A binder for this site on the DUF4288 domain-containing protein from Bacillales faces a mixed surface. Aromatic and aliphatic side chains, which favor burial, lie among charges and backbone groups that need partners once water is displaced. All structures and binding effects described here were computed, not measured.

The target sequence: MARRRCYLVVAKAPEDVKLREANALFNDYIADQKRGQIVFHDHFVGEPGGVAFFDVQSEQQKAALQDDLPEWDIEIHPLILSRTAAGLVYQLDYTSTEYANVPLSDLIERVKKAEHEGTDPSDA

The starting minibinder, 70 residues long: SDTPEELVDILVKVSKKVDSPGGILIIIDEIFKSGGLTLESKAKVLKVVKKFAPKIEPPVLIFILEELAQ

The predicted pose of the binder on its target:
């Protein structure tokens, strides 16, 4: 049974790869669906490399995470939560109302109430 | 798989390399759902959150602060 899982890839290009070239190579890497579905990516600022979050649905897709970036320093981190965690942050980038299915005013009031009553780590 | 402390280390490392909160928020959510944060780990997460706070939508920031306060 293939288990669906989200993976964080932290990819650092070799130091001799120019920033623009590294970004182009990374963009090609994330676009190839053999690694599952790209959920989110970002480039490092001022250095060659980036981060990517993939929704992986097979061992073949998981294995492909290490492909196509020879000599790059690739870190692969399985996330405990799969599609739900990635979907949560994706929605937070666009709108909290759409994600939470809760009006913003209600969420703010909940936090304001907690702050007004103080922070209490033992509050049951 | 990564422990909450290892995810916090990843968070800190990535936070030094990016200027957009998107990836930071994904890692923070994973940390919260892993559970079991020590006070030291919460302090590290809070430091990263403070750095990116101007770029985080208020309801998201409020949610994160509430989670750290528990």
């Amino acid at each position: 049974m293939a288990r669906r899982r989200c993976y964080l890839v932290v990819a650092k290009a070799p130091e001799d790869v120019k920033l623009r070239e590294a970004n182009a190579l990374f963009n090609d890497y994330i676009a190839d669906q053999k690694r599952g579905q790209i959920v989110f990516h970002d480039h490092f600022v001022g250095e060659p490399g980036g981060v990517a979050f993939f929704d992986v649905q097979s061992e073949q897709q998981k294995a492909a995470l290490q492909d196509d970036l020879p000599e790059w320093d690739i870190e692969i981190h399985p996330l405990i939560l799969s599609r739900t965690a990635a979907g949560l942050v994706y929605q937070l980038d666009y709108t909290s109302t759409e994600y939470a299915n809760v009006p913003l005013s209600d969420l703010i009031e909940r936090v304001k109430k907690a702050e007004h009553e103080g922070t209490d780590p033992s509050d049951a | 798989s990564d422990t909450p402390e290892e995810l916090v280390d990843i968070l800190v490392k990535v936070s030094k390399k990016v200027d957009s909160p998107g990836g930071i928020l994904i890692i923070i959510d994973e940390i919260f759902k892993s559970g079991g944060l020590t006070l030291e780990s919460k302090a590290k997460v809070l430091k990263v959150v403070k750095k990116f706070a101007p770029k985080i939508e208020p309801p998201v920031l409020i949610f994160i602060l509430e989670e750290l306060a528990q």

Every mutation was in the binder, and each mutant was compared with the best so far, called the working design.

## Mutant 1: Lys17 and Glu66

Lysine 17 to glutamine came with glutamate 66 to valine. Lys17 lay against target Phe44, near Lys12, with a salt bridge to Glu47 and a backbone hydrogen bond to Val45; Glu66 had no lasting partner. Assuming both mutations, the predicted complex was less stable. No reliable pose emerged. Losing the salt bridge may have mattered, but neither mutation was tested alone.

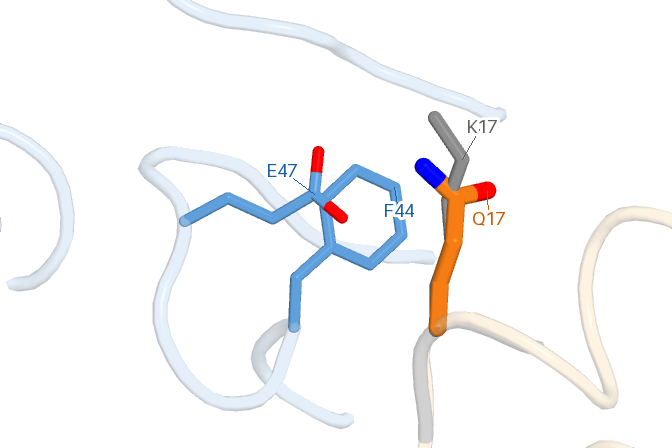
Lysine 17 (gray) to glutamine (orange), overlaid on the earlier pose, with target Phe44 and Glu47 (blue). Here and below, any dashes link polar atoms that lie close in one sampled model; a bond that most other predictions lack is treated as absent in the text.

## Mutant 2: Asp2 and Val18

Aspartate 2 to leucine accompanied valine 18 to alanine. Asp2 hydrogen-bonded to target His77, while Val18 grazed target Asp42 through Val45. Incorporating both reduced predicted affinity. The binder's placement became uncertain, and either mutation could have contributed.

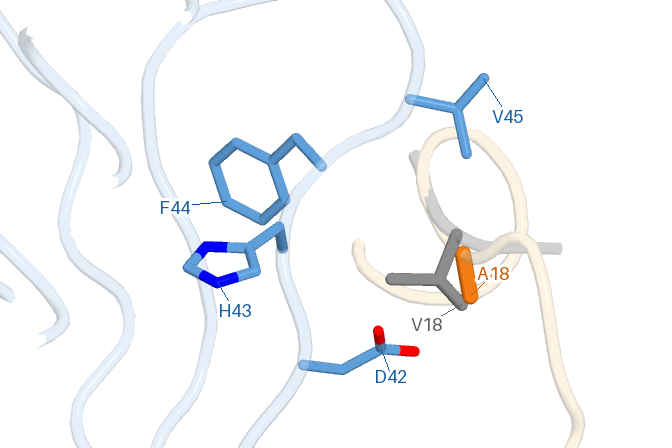
Valine 18 to alanine, overlaid on the earlier pose, with target Asp42 through Val45.

## Mutant 3: Ile26

Isoleucine 26 to phenylalanine altered a second-helix residue resting against target Phe40 and Phe53. Once introduced, it impaired modelled binding. No convincing arrangement remained, suggesting that the rigid ring fitted poorly despite its aromatic neighbors.

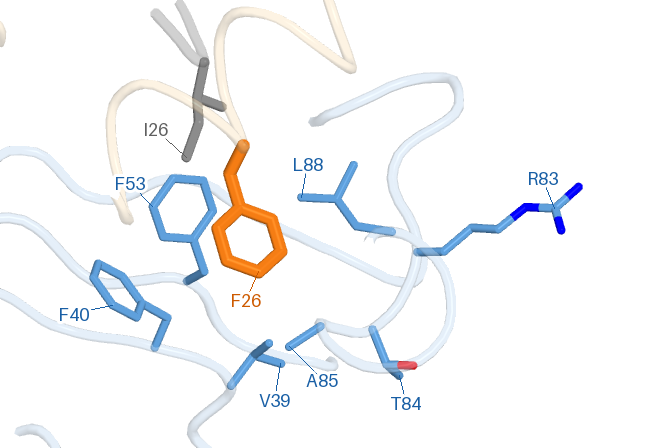
Isoleucine 26 to phenylalanine, with target residues including Phe40 and Phe53.

## Mutant 4: Ile27

Isoleucine 27 to tryptophan enlarged a side chain touching target Leu8 and Phe53. With it, the binder was expected to bind less avidly. It could not be placed reliably, perhaps because the indole needed too much room.

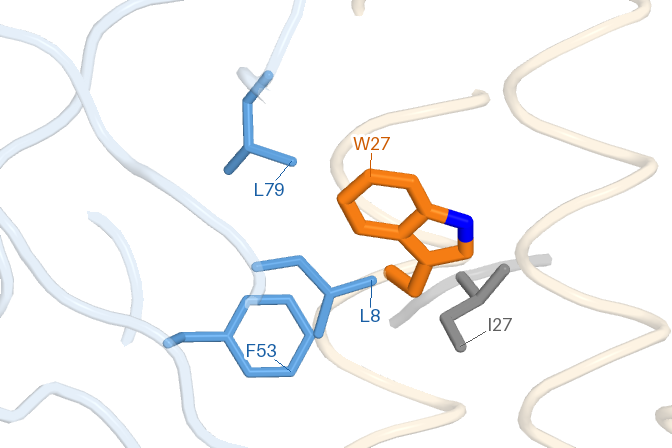
Isoleucine 27 to tryptophan, with target Leu8, Phe53 and Leu79.

## Mutant 5: Glu30

Glutamate 30 to arginine reversed a charge. Glu30 met target Leu79 and Ile80 and hydrogen-bonded to the latter's backbone. Computed affinity seemed lower than the working design's. The pose was unresolved; arginine's long side chain donates hydrogen bonds and probably could not replace an acceptor.

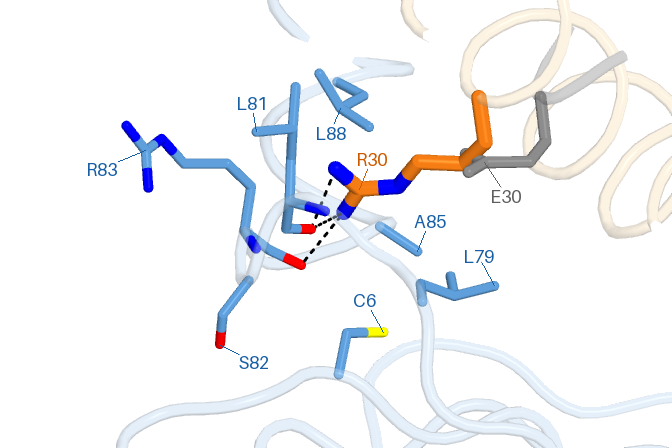
Glutamate 30 to arginine, with target residues including Leu79, Leu81 and Arg83.

## Mutant 6: Asp2

Aspartate 2 to lysine put an amine in place of the carboxylate bonded to target His77. All told, this mutant was predicted to bind more weakly. No dependable pose appeared, possibly because charged lysine cannot accept a hydrogen bond from histidine.

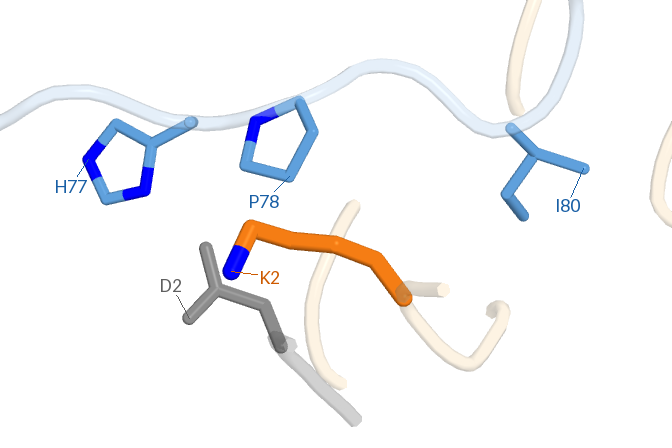
Aspartate 2 to lysine, with target His77, Pro78 and Ile80.

## Mutant 7: Asp2

Aspartate 2 to alanine trimmed the same partner of target His77 to a methyl group. Assuming this mutation, the modelled complex was less stable. Its geometry was again uncertain. Since alanine adds neither bulk nor positive charge, the missing carboxylate was the simplest explanation across all three replacements.

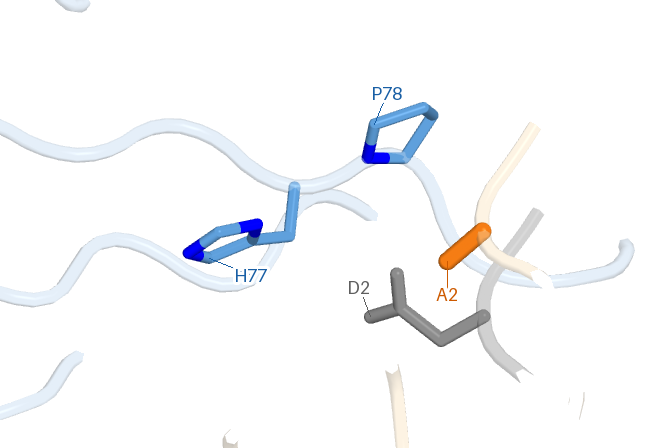
Aspartate 2 to alanine, with target His77 and Pro78.

## Mutant 8: Lys13

Lysine 13 to tyrosine replaced a first-helix residue salt-bridged to target Glu75. Incorporating it boosted predicted affinity, and this mutant became the working design. The binder shifted, with Tyr13 against target Val10 and Lys12. Covering this strand surface with a ring probably outweighed the ion pair, whose value water can greatly diminish.

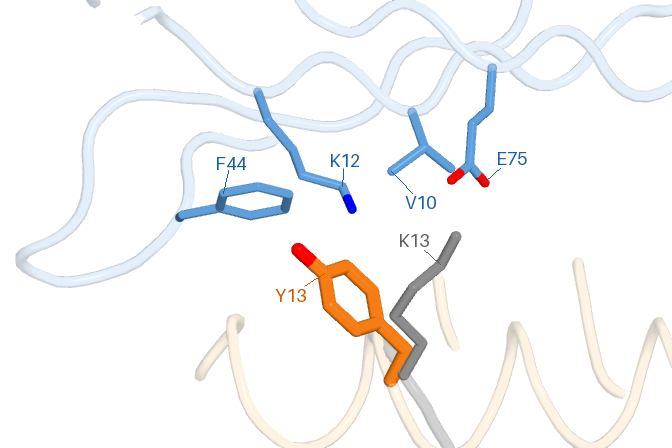
Lysine 13 to tyrosine, with target Val10, Lys12, Phe44 and Glu75.

## Mutant 9: Glu30

Glutamate 30 to aspartate shortened the acid contacting target Leu79 and Ile80. When introduced, it improved modelled binding and was kept. Asp30 preserved both contacts and the backbone hydrogen bond, so the contacts alone did not explain the gain. A shorter side chain may sacrifice less freedom on binding.

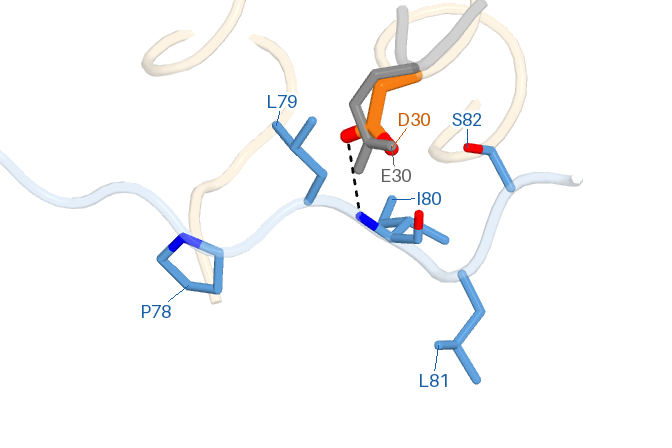
Glutamate 30 to aspartate, with target Pro78 through Ser82.

## Mutant 10: Asp19

Aspartate 19 to glutamate lengthened a loop residue leaning on target Val45. With it, the binder was expected to bind about as before, so Asp19 stayed. Glu19 still met Val45 in a shifted pose; the extra methylene apparently added little.

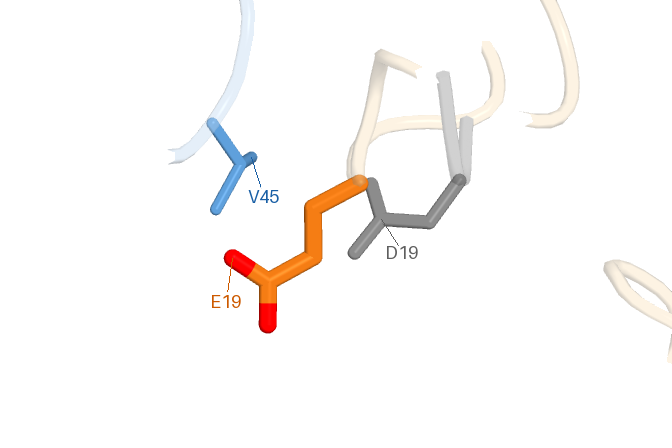
Aspartate 19 to glutamate, with target Val45.

## Mutant 11: Leu25

Leucine 25 to alanine shortened a side chain that lay against target Leu92. The mutant's computed affinity appeared lower. Ala25 had no persistent contact, and binder Lys33 now approached target Arg83. Lost nonpolar burial and repulsion between these positive charges were both plausible causes.

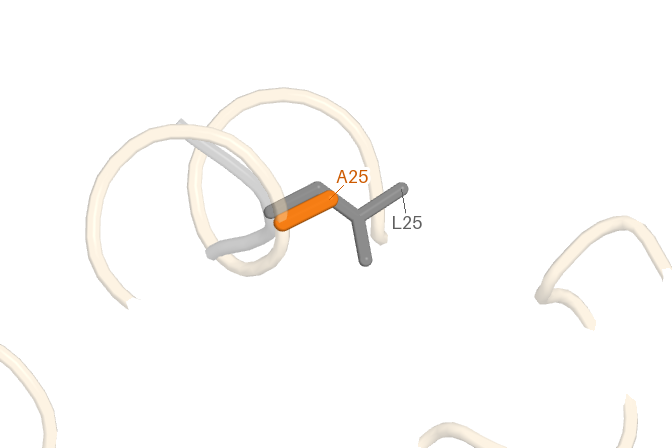
Leucine 25 to alanine, with the old binder overlaid on the new pose and no target residue near enough to draw.

## Mutant 12: Lys33

Lysine 33 to tryptophan changed a residue that only brushed target Ile80 and Leu81. Overall, predicted binding was about the same, and Lys33 remained. The binder moved, Trp33 settled against target Leu81, and binder Asp30 gained a hydrogen bond to that leucine's backbone. Why these additions brought no clear benefit was not apparent.

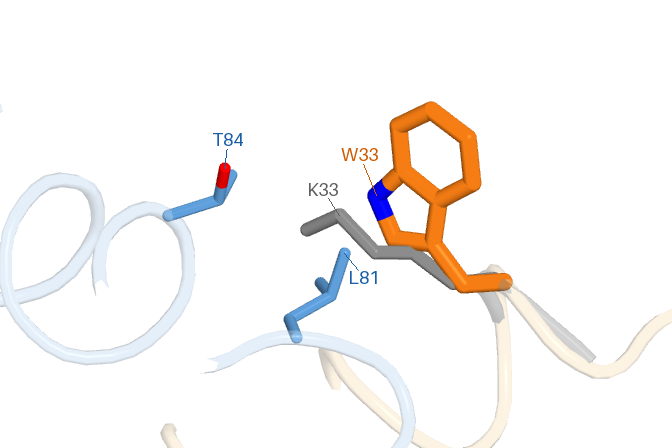
Lysine 33 to tryptophan, the old binder overlaid on the new pose, with target Leu81 and Thr84.

## Mutant 13: Ile27

Isoleucine 27 to tryptophan recurred, now in the binder carrying Tyr13 and Asp30. Ile27 still touched target Leu8 and Phe53. Assuming this exchange, the predicted complex was far less stable. No trustworthy pose emerged, strengthening the inference that space here was limited.

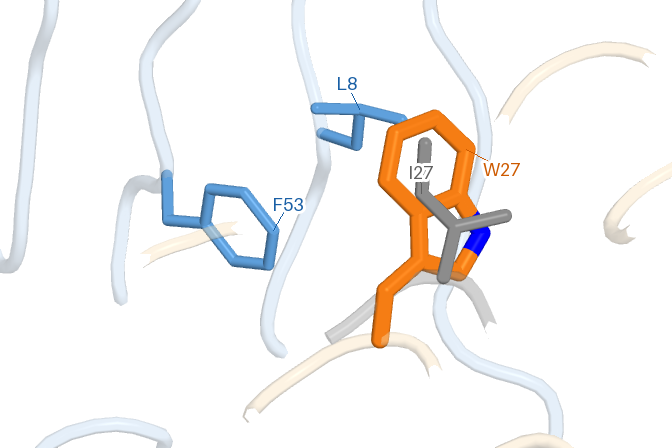
Isoleucine 27 to tryptophan, with target Leu8 and Phe53.

## Mutant 14: Ser34

Serine 34 to arginine extended a residue that scarcely reached target Ile80. Incorporating it raised computed affinity, and it joined the working design. Arg34 lay along Ile80 and hydrogen-bonded to the target's Pro78 backbone, probably benefiting from its reach and its hydrogen-bond donors. Binder Leu7 also met target Leu79, while Asp2 lost its bond to target His77, suggesting that this bond was dispensable here.

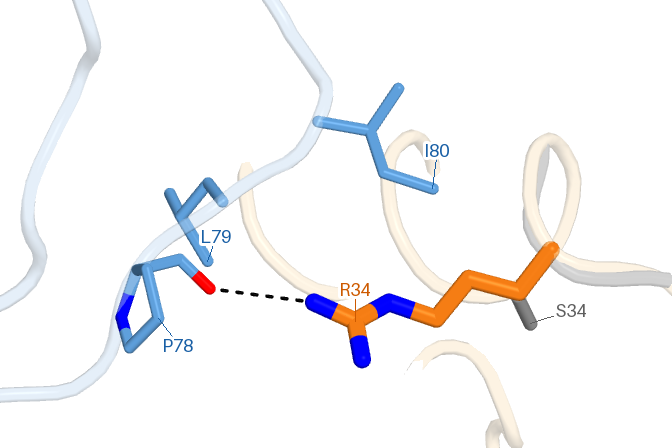
Serine 34 to arginine, the old binder overlaid on the new pose, with target Pro78, Leu79 and Ile80.

## Mutant 15: Lys33 and Ile62

Lysine 33 to glutamate came with isoleucine 62 to lysine. The old residues contacted target Leu81 and Leu107, respectively. Introduced together, the mutations improved predicted binding, and both were kept. In a shifted pose, Glu33 touched target Ile80 and Lys62 had no regular partner. Binder Asp2 regained target His77, while binder Leu7 left target Leu79. Removing a positive charge from the vicinity of target Arg83 may have helped, but neither mutation could be credited alone.

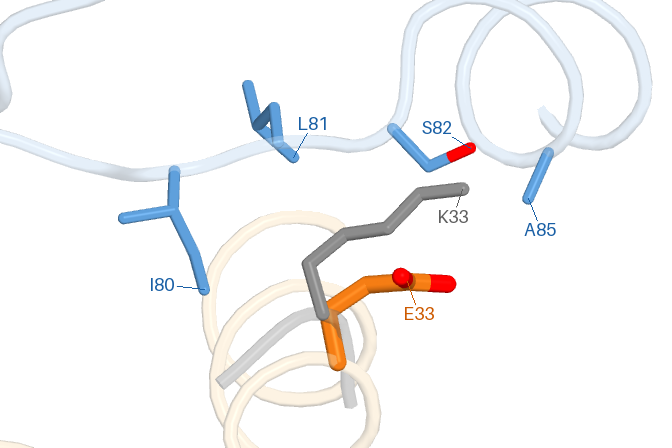
Lysine 33 to glutamate, with target Ile80, Leu81, Ser82 and Ala85.

## Mutant 16: Ile26

Isoleucine 26 to glutamine placed an amide where isoleucine met target Phe40, Phe53 and Tyr90. With it, the binder was expected to bind less avidly. Gln26 retained only Phe53. Taken with the phenylalanine mutant, this suggested that both shape and nonpolar character mattered.

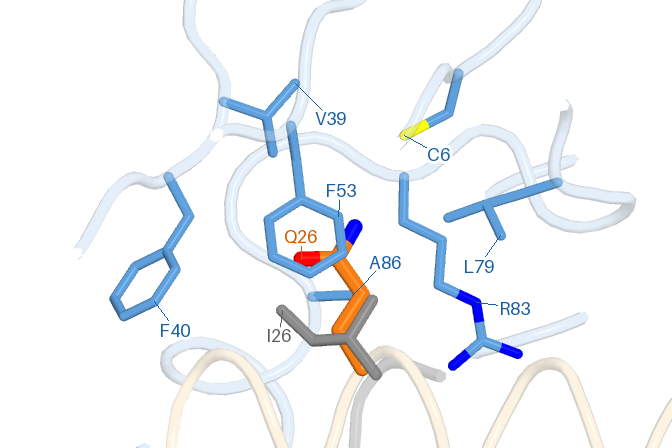
Isoleucine 26 to glutamine, with target residues including Phe40 and Phe53.

## Mutant 17: Glu66

Glutamate 66 to arginine reversed a fourth-helix charge with no consistent target contact. Predicted affinity seemed essentially unchanged, so Glu66 stayed. Arg66 likewise found no partner, the likely reason. Elsewhere, binder Ile26 gained target Ala85 and Val89, and binder Asp29 gained target Leu88.

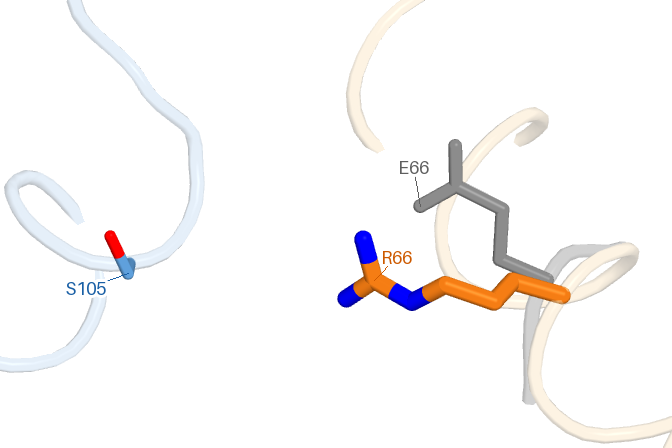
Glutamate 66 to arginine, with target Ser105.

## The resulting design

Mutant 15 was the overall best, predicted to bind far better than the start, with a confidently modelled interface. It carried lysine 13 to tyrosine, glutamate 30 to aspartate, lysine 33 to glutamate, serine 34 to arginine and isoleucine 62 to lysine.

Its sequence: SDTPEELVDILVYVSKKVDSPGGILIIIDDIFERGGLTLESKAKVLKVVKKFAPKIEPPVLKFILEELAQ

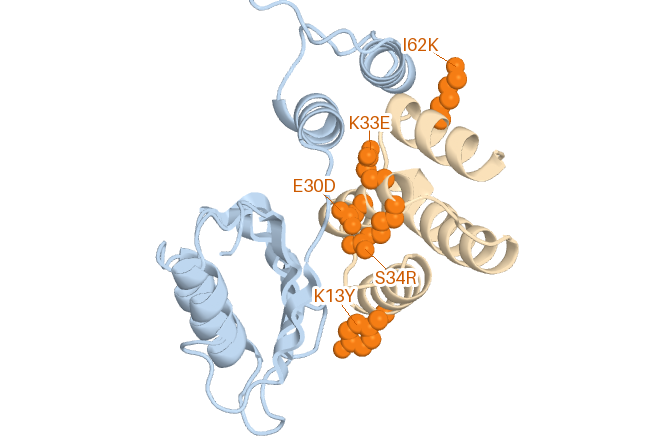
The whole final complex, with the target pale blue, the binder pale orange and side chains that differ from the start as orange spheres.

The predictions favored branched aliphatic side chains on the binder's second helix: Ile26 against target Phe40, Phe53 and Tyr90, Ile27 against target Leu8 and Phe53, and leucine over alanine at position 25. Along the target's Pro78 to Leu81 stretch, they favored hydrogen bonds to backbone, from a short acid at binder position 30 and arginine at 34. Glu33 and Lys62 were supported only as a pair.

On the first helix, they favored tyrosine at 13, over target Val10. Binder Ile10 and Val14, never varied, covered target His77 and Val51, while Lys17 paired with target Glu47. Aspartate was preferred at binder position 2, facing target His77. The predictions argued against large aromatics at 26 or 27, a polar amide at 26 and arginine at 30.